Interviewer: The target is a bacterial translation elongation factor-like protein: MMETKIGVIDDFFAKINVVAIKLEGDISVGDTIHIKGHTTDITLAVDSMQVEHQSVQSAKKGDSIGIKINERARKDDIVYKVT

The starting binder is a nanobody: QVQLVESGGGLVQAGGSLRLSCAASGSTSNIKFIGWYRQAPGKQRELVAAITSIGFTTYGDFVKGRFTISRGNAKNTVYLQMNSLSVEDTAVYYCAANVLLSPRTAELYWGQGTQVTVSS

Structure prediction before any mutation:
């Protein structure tokens, strides 16, 4: 099992359960991601994601994406893609 | 301090449409999201739709694709386009803003609300 850094948490919207991720690598719906930080250790499948206000099936380096999440993440937590 | 002013509510027949507007003023630079909540008599206030400062949108499950939230050219105005309205959508609709007060604390601020009444 390998993990590749693909982004950083830019914000967490606790009242609506959304994380914003600034991408440094590619991601697709169906990928598994691992969010790690001092207080964060979350693994989830990407079931859906948005760029701007549009649902997309994939996103690339430089995009900012939003994903629904049931656990708290924090700004500057690192996002890895699990392969 | 942020002030939120709703408009666009009123009486509409079932199956009809309304467009709500919310204008935010005051200290708006720290708004994380603006959205709409609604409250019917005897019920708790529930999320209808929200749009984040980065353009992310989310909707309450009951919306089922009927409503669309959008941001105006002046980023401090949001709209809720409400289509295919039913009597169960009758409620007071409140604009709300989630405002960052400190690095780790954000609070909801509320407008006065606008009545939406759907008649059969």
């Amino acid at each position: 099992m390998m993990e590749t850094k693909i982004g950083v948490i830019d914000d967490f919207f606790a009242k609506i359960n959304v994380v914003a991720i600034k991408l440094e690598g590619d991601i697709s719906v169906g990928d598994t991601i691992h969010i790690k930080g001092h207080t964060t250790d979350i693994t989830l499948a990407v079931d859906s994601m948005q760029v701007e206000h549009q649902s997309v099936q994939s996103a690339k380096k430089g995009d900012s994406i939003g994903i629904k999440i049931n656990e708290r993440a924090r700004k500057d937590d690192i996002v890895y893609k699990v392969t | 301090q942020v002030q939120l002013v709703e408009s666009g509510g009123g009486l509409v027949q079932a199956g009809g449409s309304l467009r709500l507007s919310c204008a935010a003023s005051g200290s708006t630079s720290n708004i994380k999201f603006i959205g709409w909540y609604r409250q019917a008599p005897g019920k708790q206030r529930e999320l209808v739709a929200a749009i984040t400062s980065i353009g992310f949108t989310t909707y309450g499950d009951f919306v089922k694709g009927r409503f669309t939230i959008s941001r105006g050219n002046a980023k401090n105005t949001v709209y809720l386009q409400m289509n295919s309205l039913s009597v169960e959508d009758t409620a007071v609709y409140y604009c709300a803003a989630n405002v960052l007060l400190s690095p780790r604390t954000a609070e909801l601020y509320w407008g006065q609300g606008t009545q939406v009444t759907v008649s059969s």

Where do they meet?

Designer: Every structure and binding effect here is predicted by computation, not measured. Numbering runs sequentially along each chain, without an antibody scheme. The binder's CDR2 loop lies against target strands carrying Phe13, Val18, Ala20 and Gly66, and a loop carrying Gln50 and His53. CDR1 reaches target Asp11 and Lys15, while both binder loops and the framework gather around target Ile16. Each variant builds on the template, the best design so far.

Interviewer: Binder Phe56 rests on target Val18, Gln50 and Gly66, and binder Thr57's backbone hydrogen-bonds to that Gln50. Is Phe56Tyr with Thr57Phe worth pursuing?

Designer: No, it is predicted to bind worse. The tyrosine hydrogen-bonds to the target backbone at Ile65 and Gly66 but leaves Gln50, while the new phenylalanine meets Gln50 and His53. Burying a hydroxyl may cost more than those bonds repay, though either mutation could be responsible.

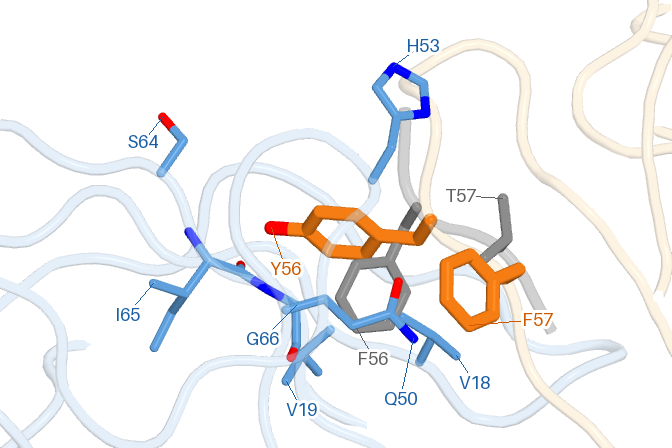
Phe56Tyr and Thr57Phe near target Gln50, His53 and Gly66, with old side chains gray, new ones orange and target residues blue. In every panel, a dashed line is a polar contact in that particular model; a bond that most other predictions lack is treated as absent in the text.

Interviewer: Binder Phe33 lies against target Lys15 and Ile16. Is Phe33Val likely to make the binder stickier?

Designer: No, it is predicted to be far less sticky. No reliable bound arrangement emerges. Valine is probably too short to cover that target loop as the ring does.

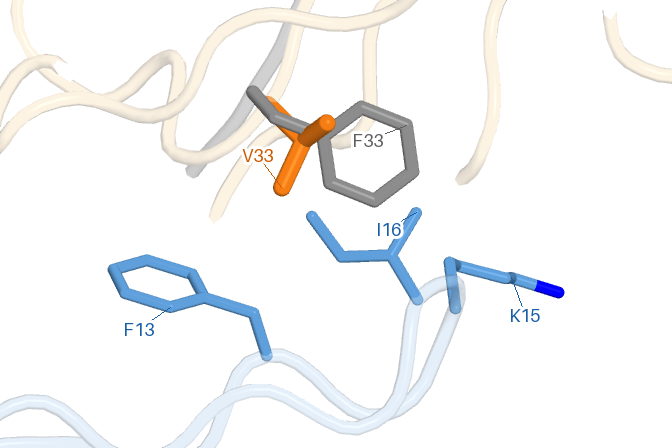
Phe33Val beside target Phe13, Lys15 and Ile16.

Interviewer: Binder Ile54, in CDR2, touches target Ala20. Would Ile54Lys disrupt binding?

Designer: No, modelled binding looks undisturbed, and the template stays. Lysine keeps target Ala20, reaches Phe13 and forms a salt bridge with Asp10. The cost of stripping water from the charges may cancel the gain.

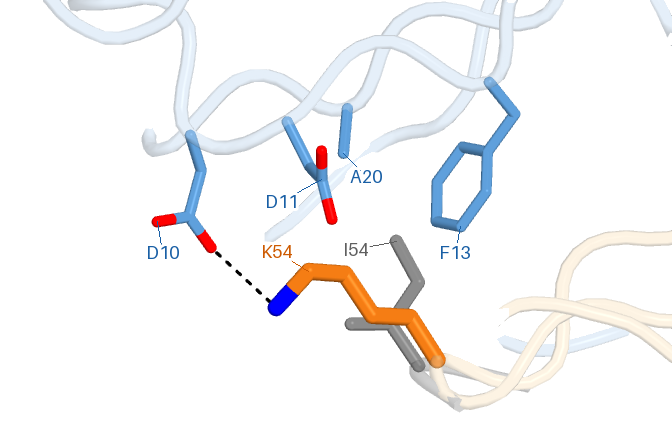
Ile54Lys beside target Asp10, Phe13 and Ala20.

Interviewer: Suppose Phe33Val and Phe56Gln replace the rings on target Ile16 and Val18, respectively. Is this a poorer binder?

Designer: Yes, a far poorer one in the prediction, with no dependable placement. Phe33Val does that alone, so the glutamine's effect is unknown.

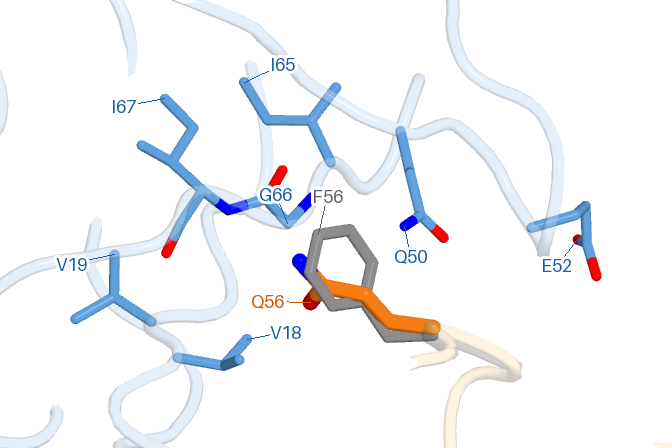
Phe56Gln, overlaid on the template's pose, near target Val18, Gln50 and Gly66.

Interviewer: Is Ile54Leu, at the contact with target Ala20, worth pursuing?

Designer: Yes, it is predicted to bind better and becomes the template. Leucine only grazes target Asp10, Phe13, Ala20 and Glu52, while binder Phe56 gains contact with that Glu52. Moving the side chain's branch away from the backbone may let CDR2 settle better.

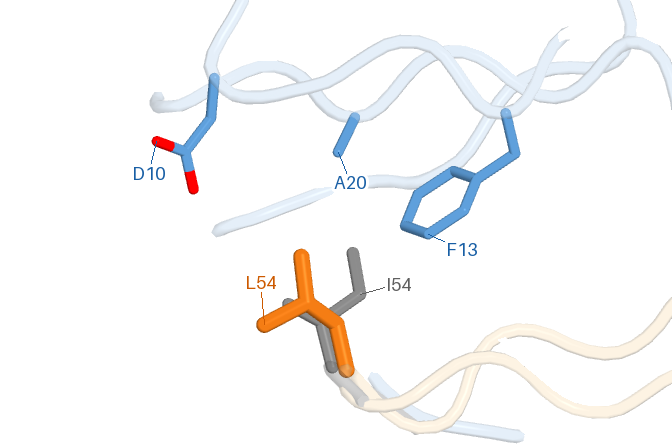
Ile54Leu beside target Asp10, Phe13 and Ala20.

Interviewer: Is Leu54Glu, replacing those light contacts, likely to make it stickier?

Designer: No, computed binding weakens. The glutamate sits near target Asp10, suggesting charge repulsion, and binder Lys32 loses its hydrogen bond to the backbone of target Phe12.

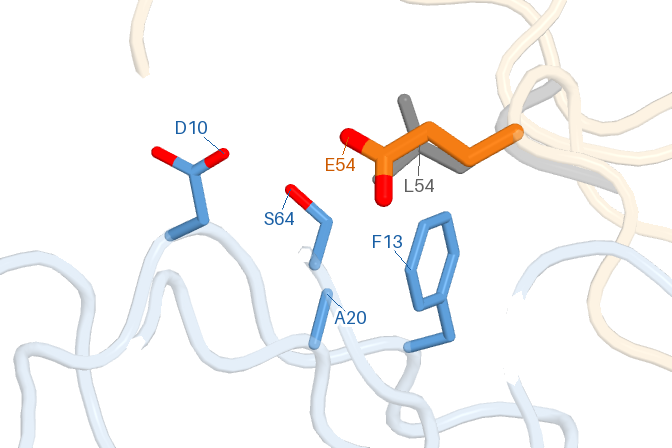
Leu54Glu beside target Asp10, Phe13 and Ala20.

Interviewer: Binder Thr52 touches target Phe13, and binder Gly55 shares a backbone hydrogen bond with target His53. Would Thr52Ser with Gly55Ala disrupt binding?

Designer: Yes, predicted binding is badly disrupted. Both contacts survive and alanine meets target Glu52, but binder Thr57 loses a hydrogen bond to target Gln50. That hardly explains so large a drop.

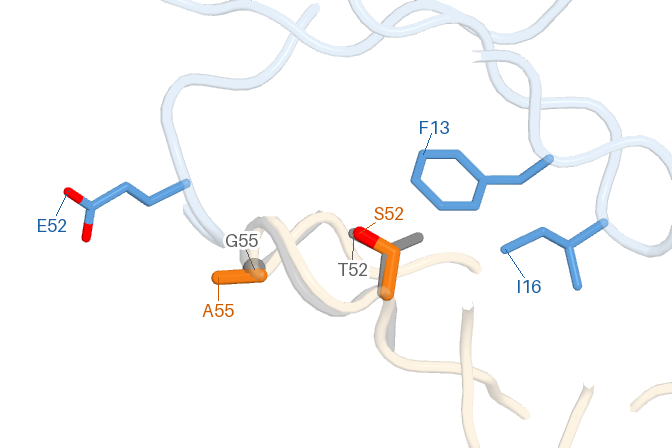
Thr52Ser and Gly55Ala near target Phe13, Ile16 and Glu52.

Interviewer: Binder Ala50 sits against target Ile16, and binder Leu54 skims target Ala20. Suppose Ala50Arg and Leu54Tyr are present. Is binding poorer?

Designer: Yes, it is expected to be far poorer, and the binder finds no convincing position. Arginine may not fit against target Ile16, but the bulky tyrosine could also contribute.

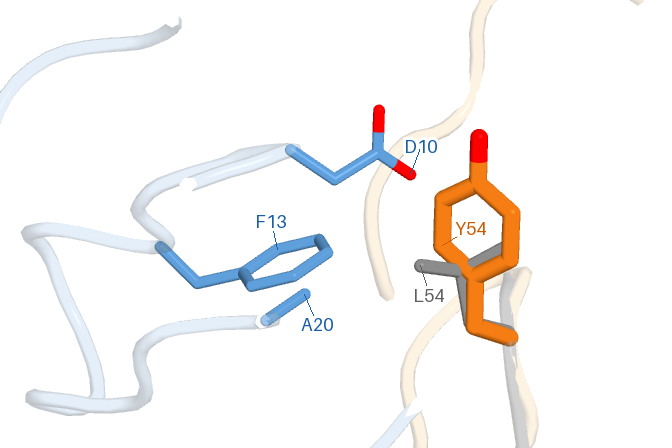
Leu54Tyr, overlaid on the template's pose, near target Asp10, Phe13 and Ala20.

Interviewer: Is Leu54Met, at that same lightly touching position, worth pursuing?

Designer: Not for binding, which is predicted to stay about the same. Methionine rests on target Ala20, and its flexible, nonpolar chain seems a fair substitute. The template keeps leucine.

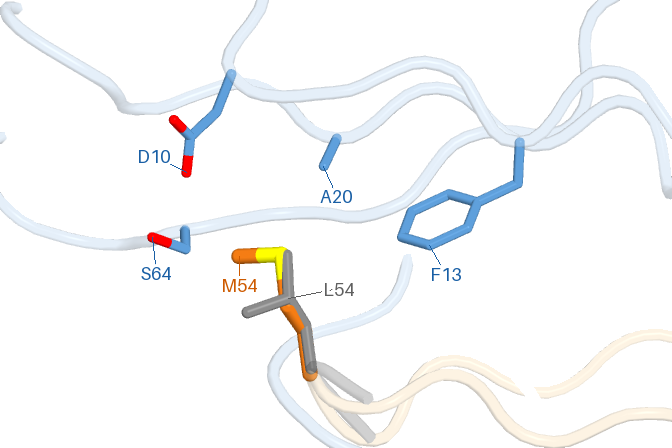
Leu54Met beside target Asp10, Phe13 and Ala20.

Interviewer: Binder Ser53 and Leu54 both brush target Phe13. Is Ser53Thr with Leu54Val likely to be stickier?

Designer: No, it is modelled as far less sticky. Neither new residue holds a lasting target contact. Adjacent side chains that both branch near the backbone might strain the turn.

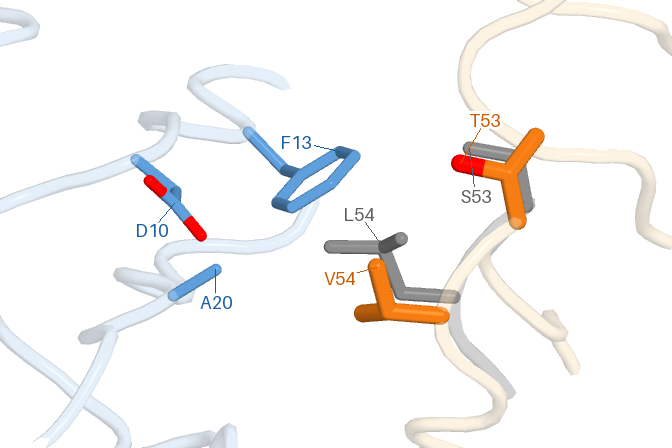
Ser53Thr and Leu54Val near target Asp10, Phe13 and Ala20.

Interviewer: Binder Gly55 bonds to target His53, while Leu100, in CDR3, has no stable partner. Would Gly55Asp with Leu100Arg disrupt binding?

Designer: No, the pair enhances predicted binding, and both enter the template. Arginine forms a salt bridge with target Asp11. Aspartate keeps the backbone bond and lies against target Glu52 despite their like charges. The bridge plausibly outweighs that repulsion, but neither mutation appears alone.

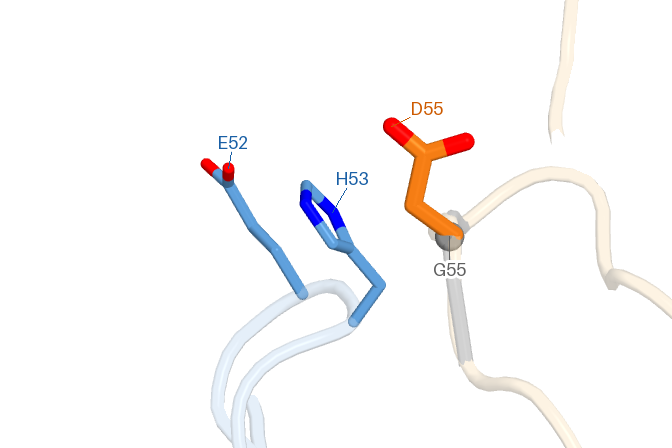
Gly55Asp beside target Glu52 and His53.

Interviewer: Binder Asp55 touches target Glu52, and binder Phe56 now spans target Val18, Ala20, Gln50, Glu52 and Ser64 through Gly66. Suppose Asp55Ser and Phe56Val come together. Is the binder poorer?

Designer: Yes, far poorer by prediction. Serine keeps the aspartate's contacts without its charge, but valine reaches only target Val18 and Gly66. Losing the ring's broad coverage is the likelier cause.

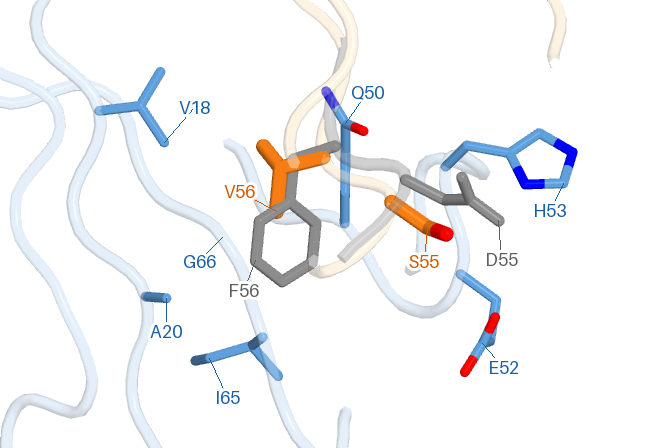
Asp55Ser and Phe56Val near target Val18, Glu52, His53 and Gly66.

Interviewer: Binder Leu54 grazes target Asp10, Ala20 and Glu52, and binder Arg100 pairs with target Asp11. Is Leu54His with Arg100His worth pursuing?

Designer: No, it is computed to bind worse. Binder His54 hydrogen-bonds to target Asp10 and touches Ala20, but the salt bridge from position 100 disappears. Histidine, shorter and mostly neutral, probably cannot replace arginine there.

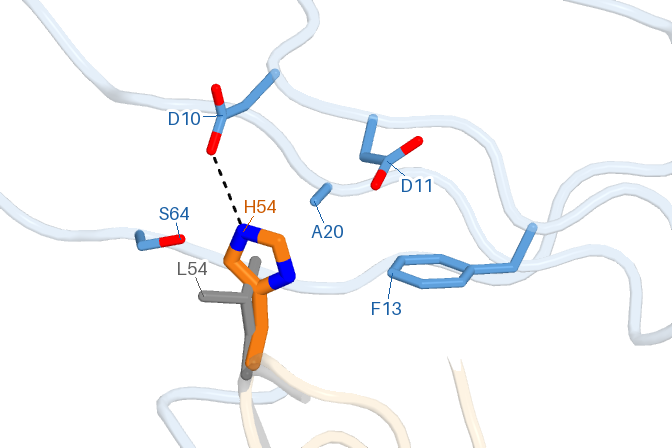
Leu54His beside target Asp10, Asp11 and Ala20.

Interviewer: Binder Thr52 meets target Phe13, and binder Asp55 meets target Glu52 and His53. Is Thr52Tyr with Asp55Arg likely to be stickier?

Designer: No, it is expected to be less sticky. Tyrosine adds target Ile16, Val18 and Gly66, and arginine hydrogen-bonds to target Ser64. However, binder Phe56 loses target Val18 and Glu52, and binder Thr58 loses its hydrogen bond to target Lys68. The larger side chains seem to displace useful contacts.

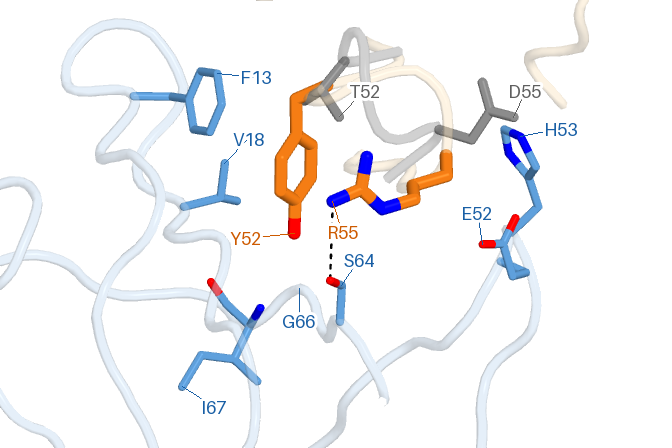
Thr52Tyr and Asp55Arg near target Phe13, Val18, Glu52 and Ser64.

Interviewer: Neither binder Ile34, in CDR1, nor Ser53 now touches the target consistently. Would Ile34Val with Ser53Asn disrupt binding?

Designer: No, modelled binding improves, and this becomes the template. Valine makes no lasting target contact and asparagine only brushes target Phe13, so the contacts leave the gain unexplained.

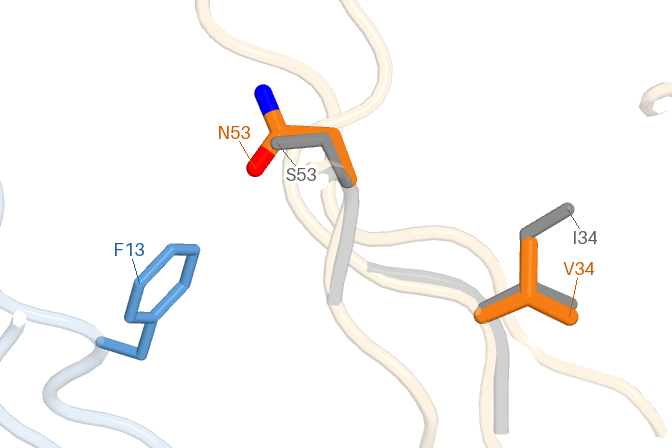
Ile34Val and Ser53Asn with target Phe13.

Interviewer: Binder Phe56 still covers the patch around target Val18, and binder Thr57 bonds to target Gln50. Suppose Phe56Tyr and Thr57Tyr are present. Is binding poorer?

Designer: Yes, it is predicted to be far poorer. Binder Tyr56 hydrogen-bonds to target Ile65's backbone and Tyr57 lies on target Gln50 and His53, but binder positions 55 and 56 both lose target Glu52. The added bulk may shift CDR2.

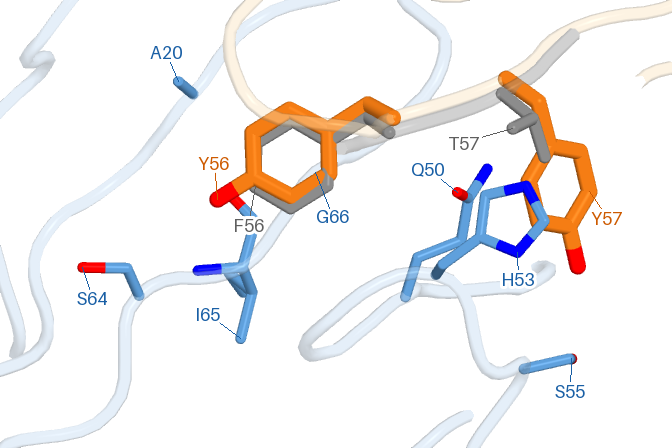
Phe56Tyr and Thr57Tyr near target Gln50, His53 and Ile65.

Interviewer: Is Phe56Tyr, on that same patch, worth pursuing with Arg104Lys, at a CDR3 position lacking a regular target contact?

Designer: No, computed binding is far worse. Tyrosine bonds to the target backbone at Ser64 and Ile65 but leaves Gln50, and the lysine stays unengaged. Every variant with Phe56Tyr falls behind, which suggests the hydroxyl is unwelcome, although it never appears alone.

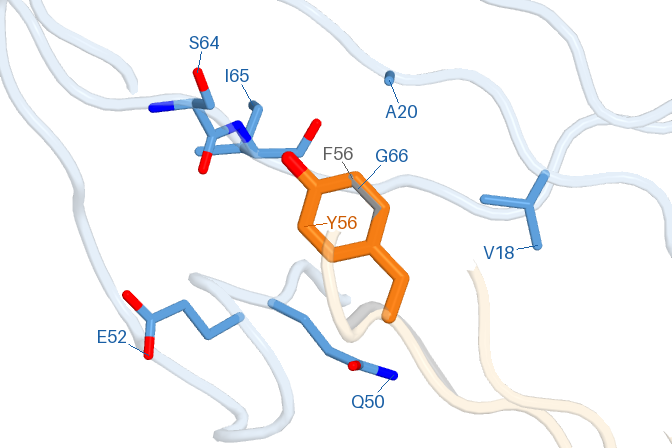
Phe56Tyr beside target Val18, Gln50, Ser64 and Ile65.

Interviewer: Which design is best overall?

Designer: The one carrying Ile34Val, Ser53Asn, Ile54Leu, Gly55Asp and Leu100Arg: QVQLVESGGGLVQAGGSLRLSCAASGSTSNIKFVGWYRQAPGKQRELVAAITNLDFTTYGDFVKGRFTISRGNAKNTVYLQMNSLSVEDTAVYYCAANVRLSPRTAELYWGQGTQVTVSS

It is predicted to bind far better than the start, with a confidently modelled interface.

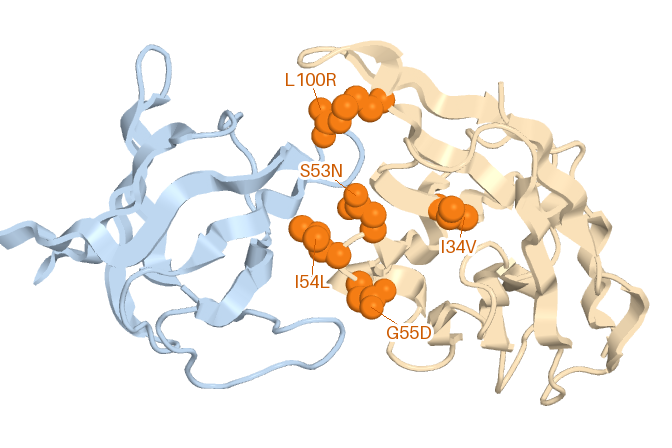
The final complex, with the target pale blue, the binder pale orange and side chains that differ from the start as orange spheres.

Interviewer: What does this target want from a binder?

Designer: The predictions favor phenylalanine at binder position 33, over target Lys15 and Ile16, and at 56, over the patch around target Val18 and Gly66. Binder Leu47, Ala50 and Thr58 surround target Ile16, binder Thr52 meets target Phe13, and the CDR2 backbone bonds to target Gln50 and His53. Positive side chains, binder Lys32 and Arg100, suit target Asp11. Binder position 54 does best with leucine or methionine. Asp55, Val34 and Asn53 are supported only as members of pairs.

The predictions argue against shrinking either phenylalanine or placing a negative charge beside target Asp10. Paired mutations also caution against tyrosine at binder position 56 and bulky residues at 50, 52 and 57. Extra contacts seem to help little when they displace existing ones.